The target is a GIY-YIG domain-containing protein from Alphaproteobacteria.

Target sequence: MADKPTSAGHVSPPRGLKPHHPTPNYVYLIATCDAGQTRSYVGWTTDLEKRLAAHNAGTGAKSTRGRQWRLIHSEVFKTRGEAMAREYALKKDRSARRALMHAAGLDGGSV

Starting nanobody sequence: QVQLVESGGGLVQAGDSLRLSCAASGRTDNLFAAGWFRQALGKEREFVAVIQFTGDRTYYTDSVKGRFTISRDNAKNTVYLQMNSLKPEDTAVYYCARGLAVYYGGIPAEAFYDYWGQGTQVTVSS

Backbone model:
């Protein structure tokens, strides 16, 4: 194996013959961006763009069906266990979620 | 689709200051972290600083704490690195990077940044 050369404004770090690239584990907060009442959802995934697309297509989760969603916050972890623990903590921490929503201009702040 | 362009590098003397800029173009509304990395000749690229756009929290490598400040101007879609009290050991190519997510609980690994600039040279003479 060889390092991939980079062009077009993207510079990859040098890589040896060890393709140990960690799979990202994302914990994310999405909020509604349609005209309805503002709602939020916390989840985890290894593919953030695919997961957001699933929510917007109505195949992500029962509670997210029928609405349009945008990403307002995400965190990345090296392990699934860390991400699942963080997802659980964020789901239970209404104060932290409210602060994140407010920083995005939603739910606790002015429009 | 996202392009990052660094500027502001150059040759300075020890004790001087420089401000690096990283202008972004393209879609960046889903990118919640911006960072600076540096690579000295013959060495591995190392983390310097990160700003989390939600809440503007910042983290620094120990060797630059108190001397370097990362910041952003959202209207210009630009991230800055103010470098004060420069030392010869700060000599490196400085790269800016943007990522989808912040690294919770620490200094982010390079693998978690999705977009990178071409780099700008900073040389600090004694």

All structures and effects on binding described here come from computation, not experiment.

## Variant 1: F32E

F32E, in the binder's CDR1, reduced predicted binding relative to the starting design, which served as the first template. Neither had a reliable pose, so contacts could not explain the result.

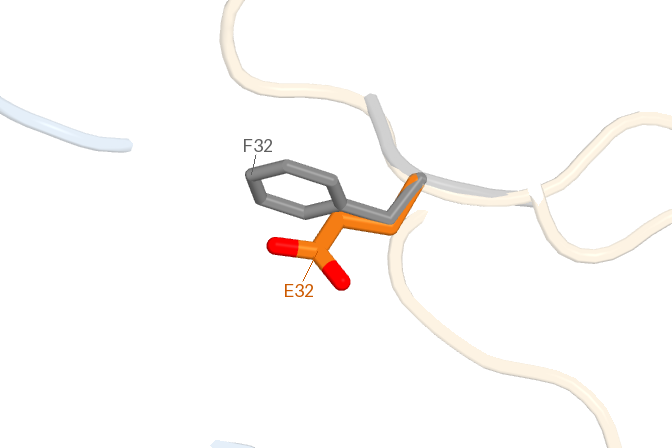
F32E, with the old binder overlaid on the new pose: the old side chain is gray and the new one orange, while target residues, blue in close-ups, are too distant to appear. The close-ups each come from a single predicted structure, whose polar contacts are dashed; only those that persist from model to model count as bonds in the text.

## Variant 2: F112Q

The CDR3 swap F112Q scored below the template. An aromatic ring gave way to a polar amide, but the binder's placement was uncertain with either.

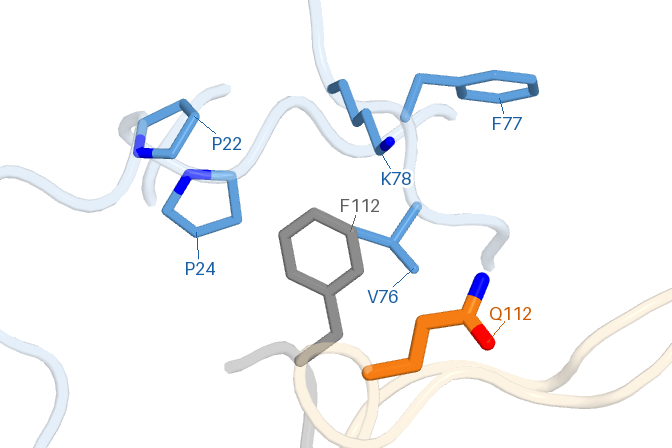
F112Q beside target P22, P24, V76, F77 and K78.

## Variant 3: A101S

A101S, also in CDR3, was expected to hurt binding. It added only a hydroxyl group, and again there was no dependable pose to interpret.

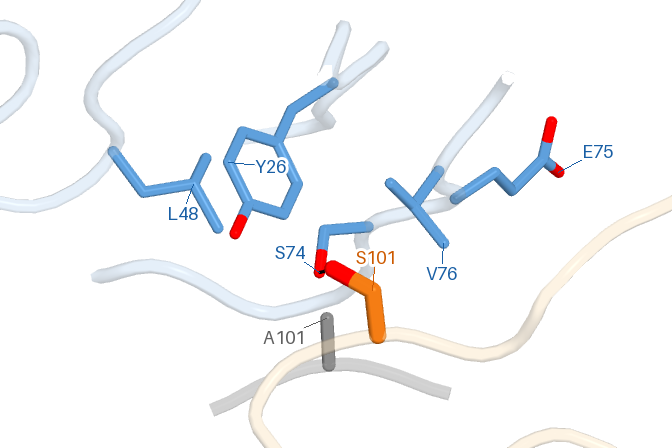
A101S with target Y26, L48, S74, E75 and V76.

## Variant 4: F32W

F32W gave a poorer predicted binder. Like glutamate at this position, the larger ring left the pose unresolved.

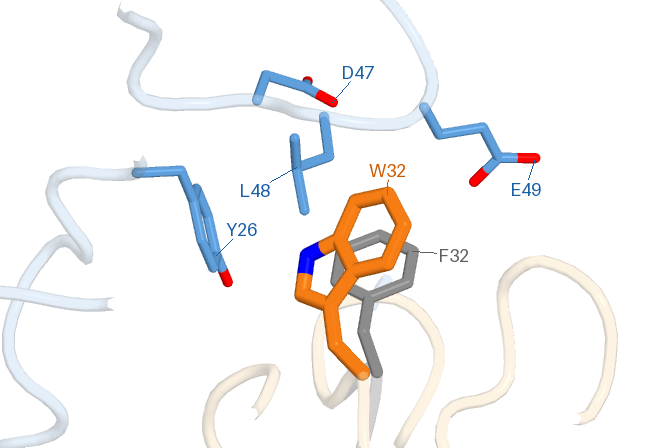
F32W near target Y26, D47, L48 and E49, with the old binder overlaid on the new pose.

## Variant 5: Y104Q/D114S

The CDR3 pair Y104Q/D114S improved predicted binding and became the template. A credible pose emerged, in which binder Q104 grazed target E75 and V76, and binder S114 just reached target Y26. Removing an aspartate may have eased repulsion from acidic target residues, but neither swap was tried alone, so the credit belongs to the pair.

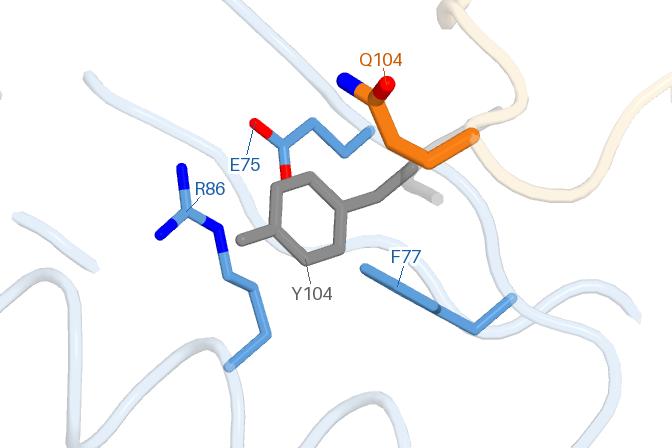
Y104Q with target E75, F77 and R86.

## Variant 6: A101Y

A101Y scored far below the template. Binder A101 had nestled against Y26, S74, E75 and V76 on the target's strands, whereas the tyrosine variant could not be placed reliably. The site probably has room for a methyl group but not a ring, and the earlier serine result suggests that it also prefers a nonpolar side chain.

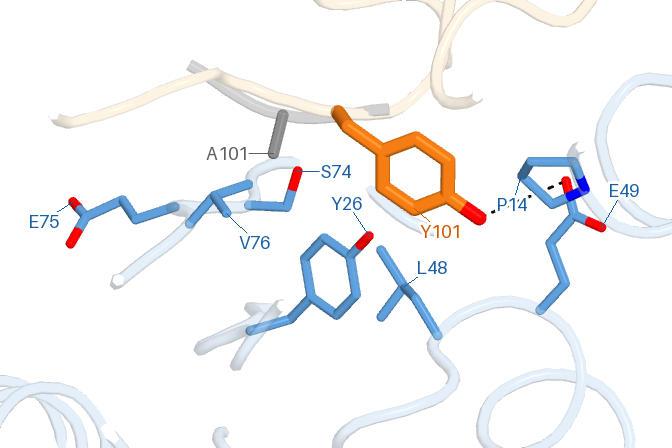
A101Y among target Y26, L48, E49, S74, E75 and V76.

## Variant 7: A33S

With A33S in CDR1, predicted binding improved, and the swap was carried forward. Neither alanine nor serine kept a consistent contact with the target. The pose moved and binder F112 lost its packing against target P22, so the contacts offered no clear reason for the gain.

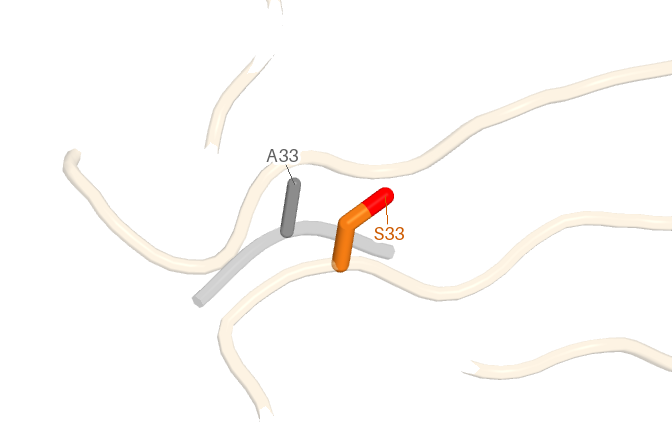
A33S, with no target residue near enough to show.

## Variant 8: Y103E

Y103E in CDR3 reduced predicted binding. The tyrosine had rested against target V76 and K78; glutamate kept only V76 and formed no salt bridge with the lysine. Binder V102 gained packing against target E75 as the pose shifted, which apparently did not make up for the missing ring.

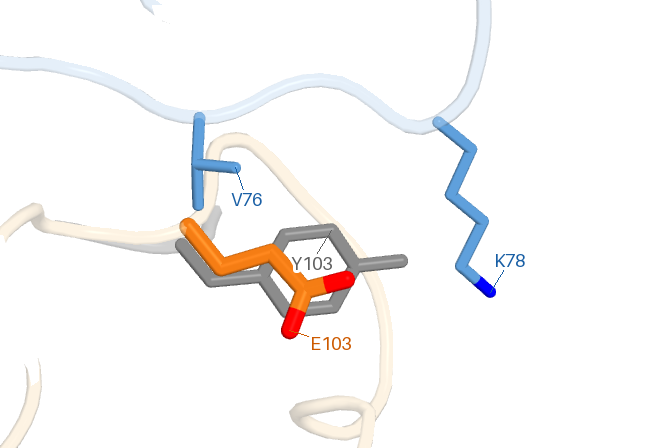
Y103E beside target V76 and K78.

## Variant 9: V102I

V102I in CDR3 made a better predicted binder, which became the template. Isoleucine preserved valine's backbone-to-backbone hydrogen bonds with target S74 and V76, the kind that pair neighboring strands, and added packing against target E75. Its extra carbon may have improved the fit while retaining the beta branching that suits an extended backbone.

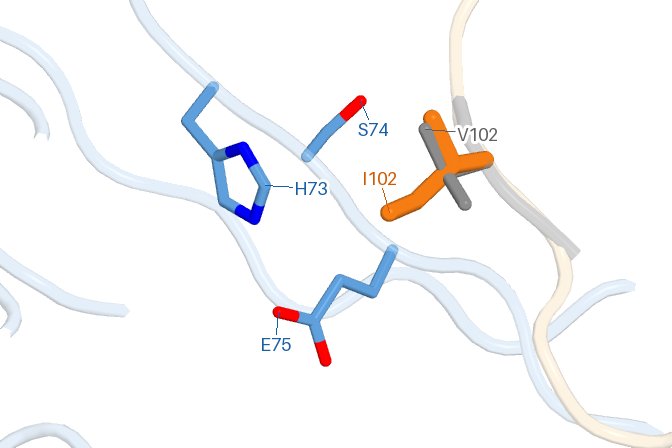
V102I alongside target H73, S74 and E75.

## Variant 10: A109E/S114W

A109E/S114W, both in CDR3, sharply reduced predicted binding. Binder E109 kept alanine's contact with target P22 and added packing and a salt bridge with target K78. Where serine had only brushed target Y26, binder W114 hydrogen-bonded to it and lay against target T6 and E49.

However, the pose shifted, and target E49 lost both its packing with binder L100 and its hydrogen bond with binder Y115. Those losses may have outweighed the new contacts, though neither swap can be blamed alone.

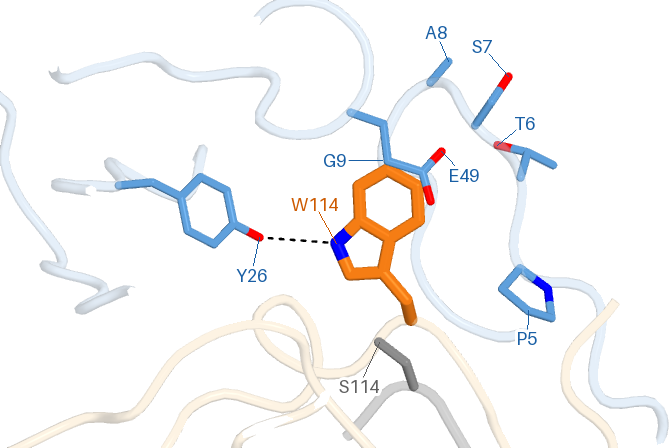
S114W with target T6, Y26, E49 and nearby residues.

## Variant 11: I102M/A111G

The CDR3 pair I102M/A111G scored far below the template. Binder M102 kept the backbone hydrogen bonds but lost isoleucine's packing against target E75, while binder position 111 traded faint contacts with target P22 and P24 for equally faint ones with L17 and H21. In the altered pose, binder Q104 settled against target E75 and F77, and binder A109 left target P22. Both swaps add flexibility, a possible cost, but their effects were not separated.

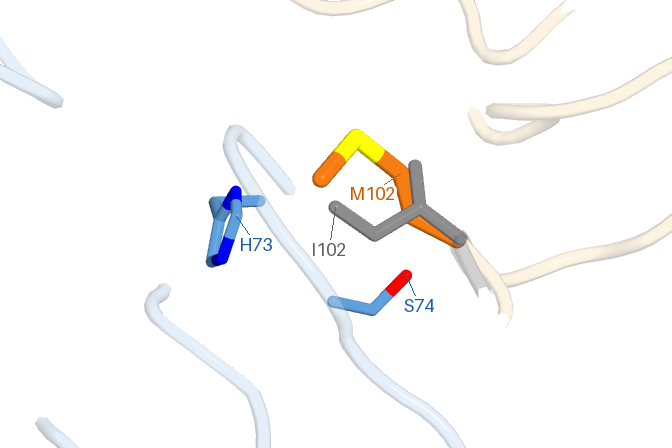
I102M near target H73 and S74, with the old binder overlaid on the new pose.

## Variant 12: A111E

A111E was expected to hurt binding. Alanine had only skimmed P22 and P24 in a target loop. Glutamate packed against that P22, but the pose moved and binder A109 lost its own contact with the proline, suggesting that the longer side chain displaced a useful interaction.

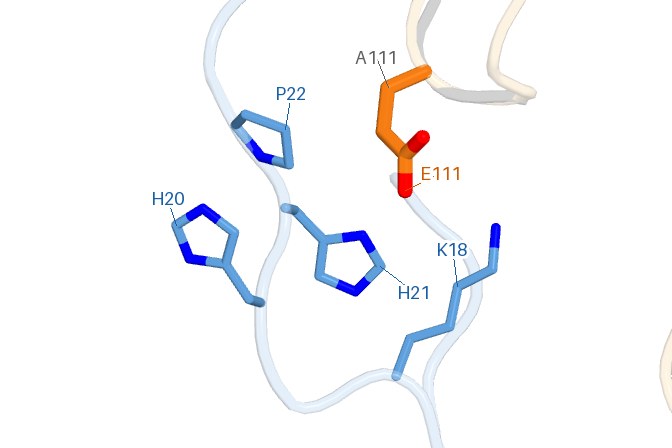
A111E near target K18, H20, H21 and P22, with the old binder overlaid on the new pose.

## Variant 13: I102T

I102T yielded a poorer predicted binder. Threonine retained the backbone pairing and added a hydrogen bond to the backbone of target S74, but gave up the packing against target E75. Its hydroxyl may not have repaid the cost of leaving water.

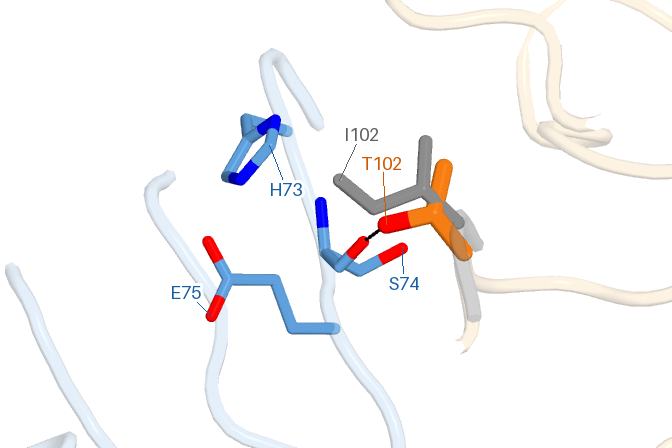
I102T alongside target H73, S74 and E75.

## Variant 14: F32V

F32V scored above the template and replaced it. The phenylalanine had lain against target L71, I72 and H73, whereas valine made no lasting target contact. The pose shifted, and binder I102 lost its packing against target E75. Lost contacts do not explain a gain, but a compact nonpolar residue in CDR1 may have let the rest of the binder sit better.

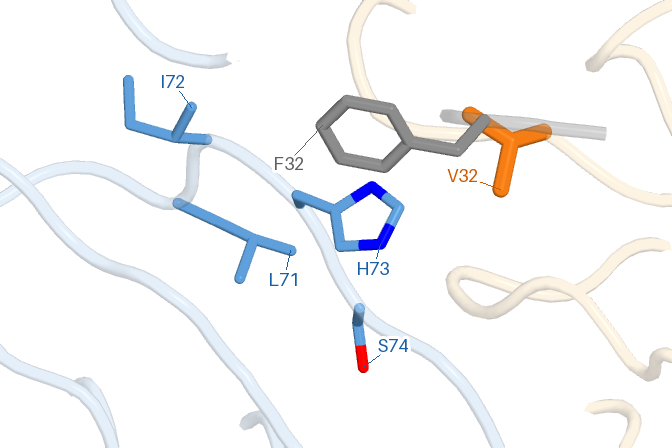
F32V with target L71, I72, H73 and S74.

## Variant 15: A111E

On the template carrying V32, A111E greatly reduced predicted binding. Alanine's glancing contacts with target H21, P22, P24 and Y26 gave way to packing against H21 and P22 and a hydrogen bond to H21. As the pose changed, binder I107 lost its backbone hydrogen bond to target K78. Once again, glutamate appeared to gain local contacts at a neighbor's expense.

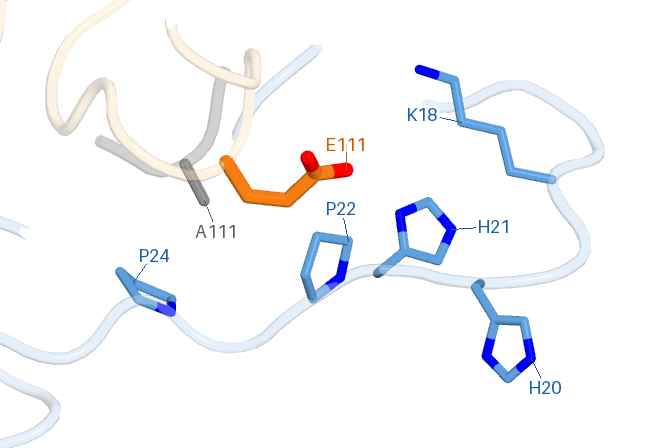
A111E with target K18, H20, H21, P22 and P24.

## Variant 16: Y103L

Y103L was a much poorer predicted binder. Like glutamate, leucine held on to target V76 but lost K78. The shifted pose gave binder L100 a backbone hydrogen bond to target S74 and brought binder Q104 against target E75 and F77. Hydrophobicity alone seemed insufficient here, perhaps because a flat ring can span both the valine and the lysine's hydrocarbon stem.

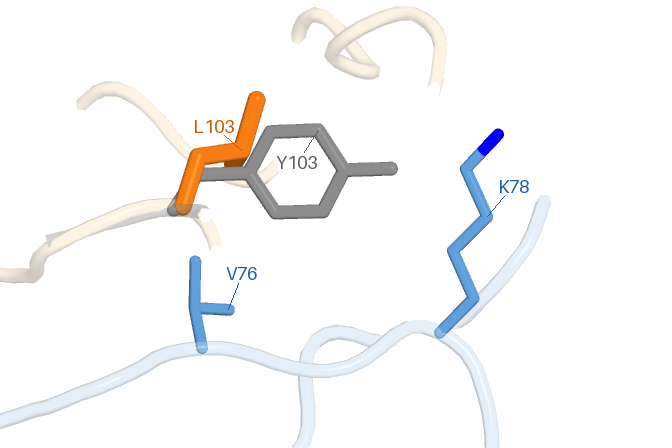
Y103L beside target V76 and K78.

## Variant 17: V32F/G105T

V32F/G105T scored far below the template. Binder F32 regained target L71, I72 and H73, while CDR3 position 105 made no stable target contact before or after. In the new pose, binder I102 recovered target E75, but target K78 lost its packing with binder Y103 and its backbone hydrogen bond with binder I107. The drop agreed with the earlier preference for valine, although threonine's share is unknown.

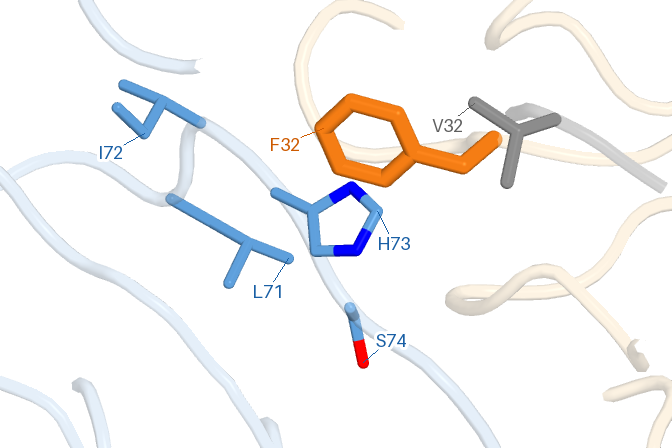
V32F with target L71, I72, H73 and S74.

## Variant 18: I102T

I102T, now on the template carrying V32, was expected to hurt binding badly. The backbone pairing with target S74 and V76 survived, but the pose moved and binder I107 lost its backbone hydrogen bond to target K78. This template's isoleucine no longer packed against target E75, so that contact cannot fully explain its advantage over threonine.

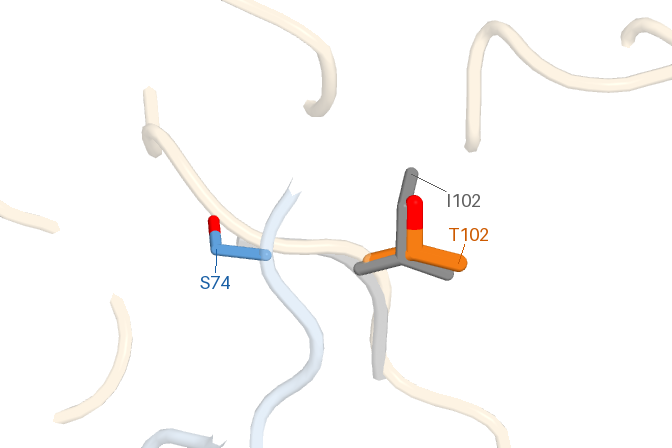
I102T next to target S74.

## Variant 19: Y103A

Predicted binding was greatly reduced by Y103A. Without the ring that had covered target V76 and K78, no trustworthy pose remained, supporting the idea that this tyrosine anchors CDR3.

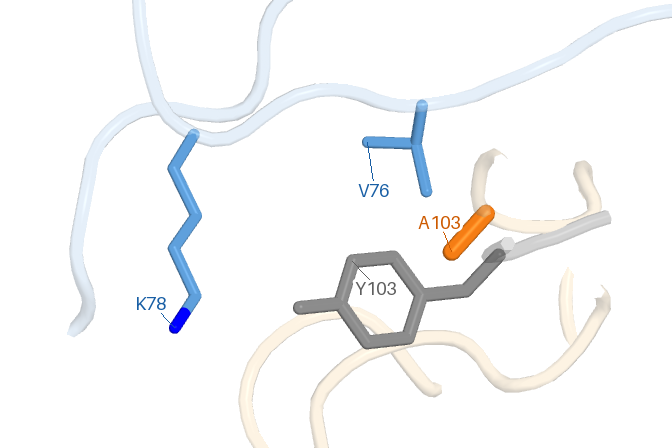
Y103A beside target V76 and K78.

## What the predictions favor

The best design was variant 14, which carried F32V/A33S/V102I/Y104Q/D114S. It scored far above the starting nanobody and had a confidently modelled interface.

Final sequence: QVQLVESGGGLVQAGDSLRLSCAASGRTDNLVSAGWFRQALGKEREFVAVIQFTGDRTYYTDSVKGRFTISRDNAKNTVYLQMNSLKPEDTAVYYCARGLAIYQGGIPAEAFYSYWGQGTQVTVSS

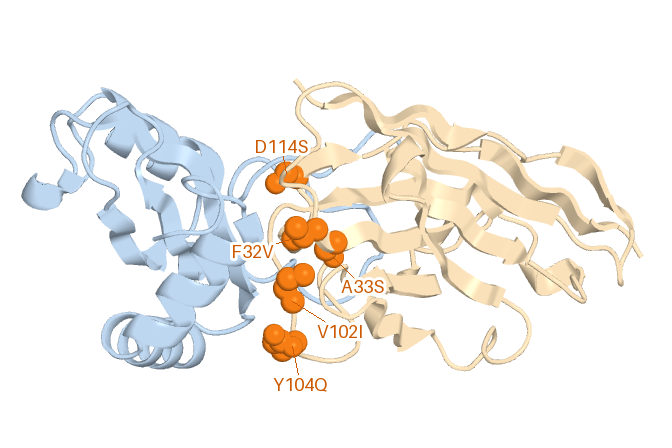
The final complex, with the target pale blue, the binder pale orange and the side chains that differ from the start as orange spheres.

The predictions favor a binder whose CDR3 pairs with the target strand from S74 to F77. Binder position 101 suits a small nonpolar residue, with alanine preferred to serine or tyrosine. Position 102 supplies the backbone pairing and did best with hydrophobic, beta-branched isoleucine. Position 103 favors tyrosine across target V76 and K78 over glutamate, leucine or alanine.

Around this core, binder F112 covered target P24, V76, F77 and K78, and binder I107 made a backbone hydrogen bond to that same lysine. On the target's helix, binder L100 packed against L48 and E49, and binder Y115 hydrogen-bonded to E49. Binder A109, E110 and N30 met target P22, H21 and L71, respectively. Most of these supporting positions were never varied alone, so their ideal side chains are less certain.

Elsewhere in the binder, the predictions favor compact valine at 32, serine at 33, and Q104 together with S114. They argue against glutamate at 111 and the A109E/S114W pair, where larger side chains made new contacts at the edge while existing ones with target P22, E49 or K78 were lost.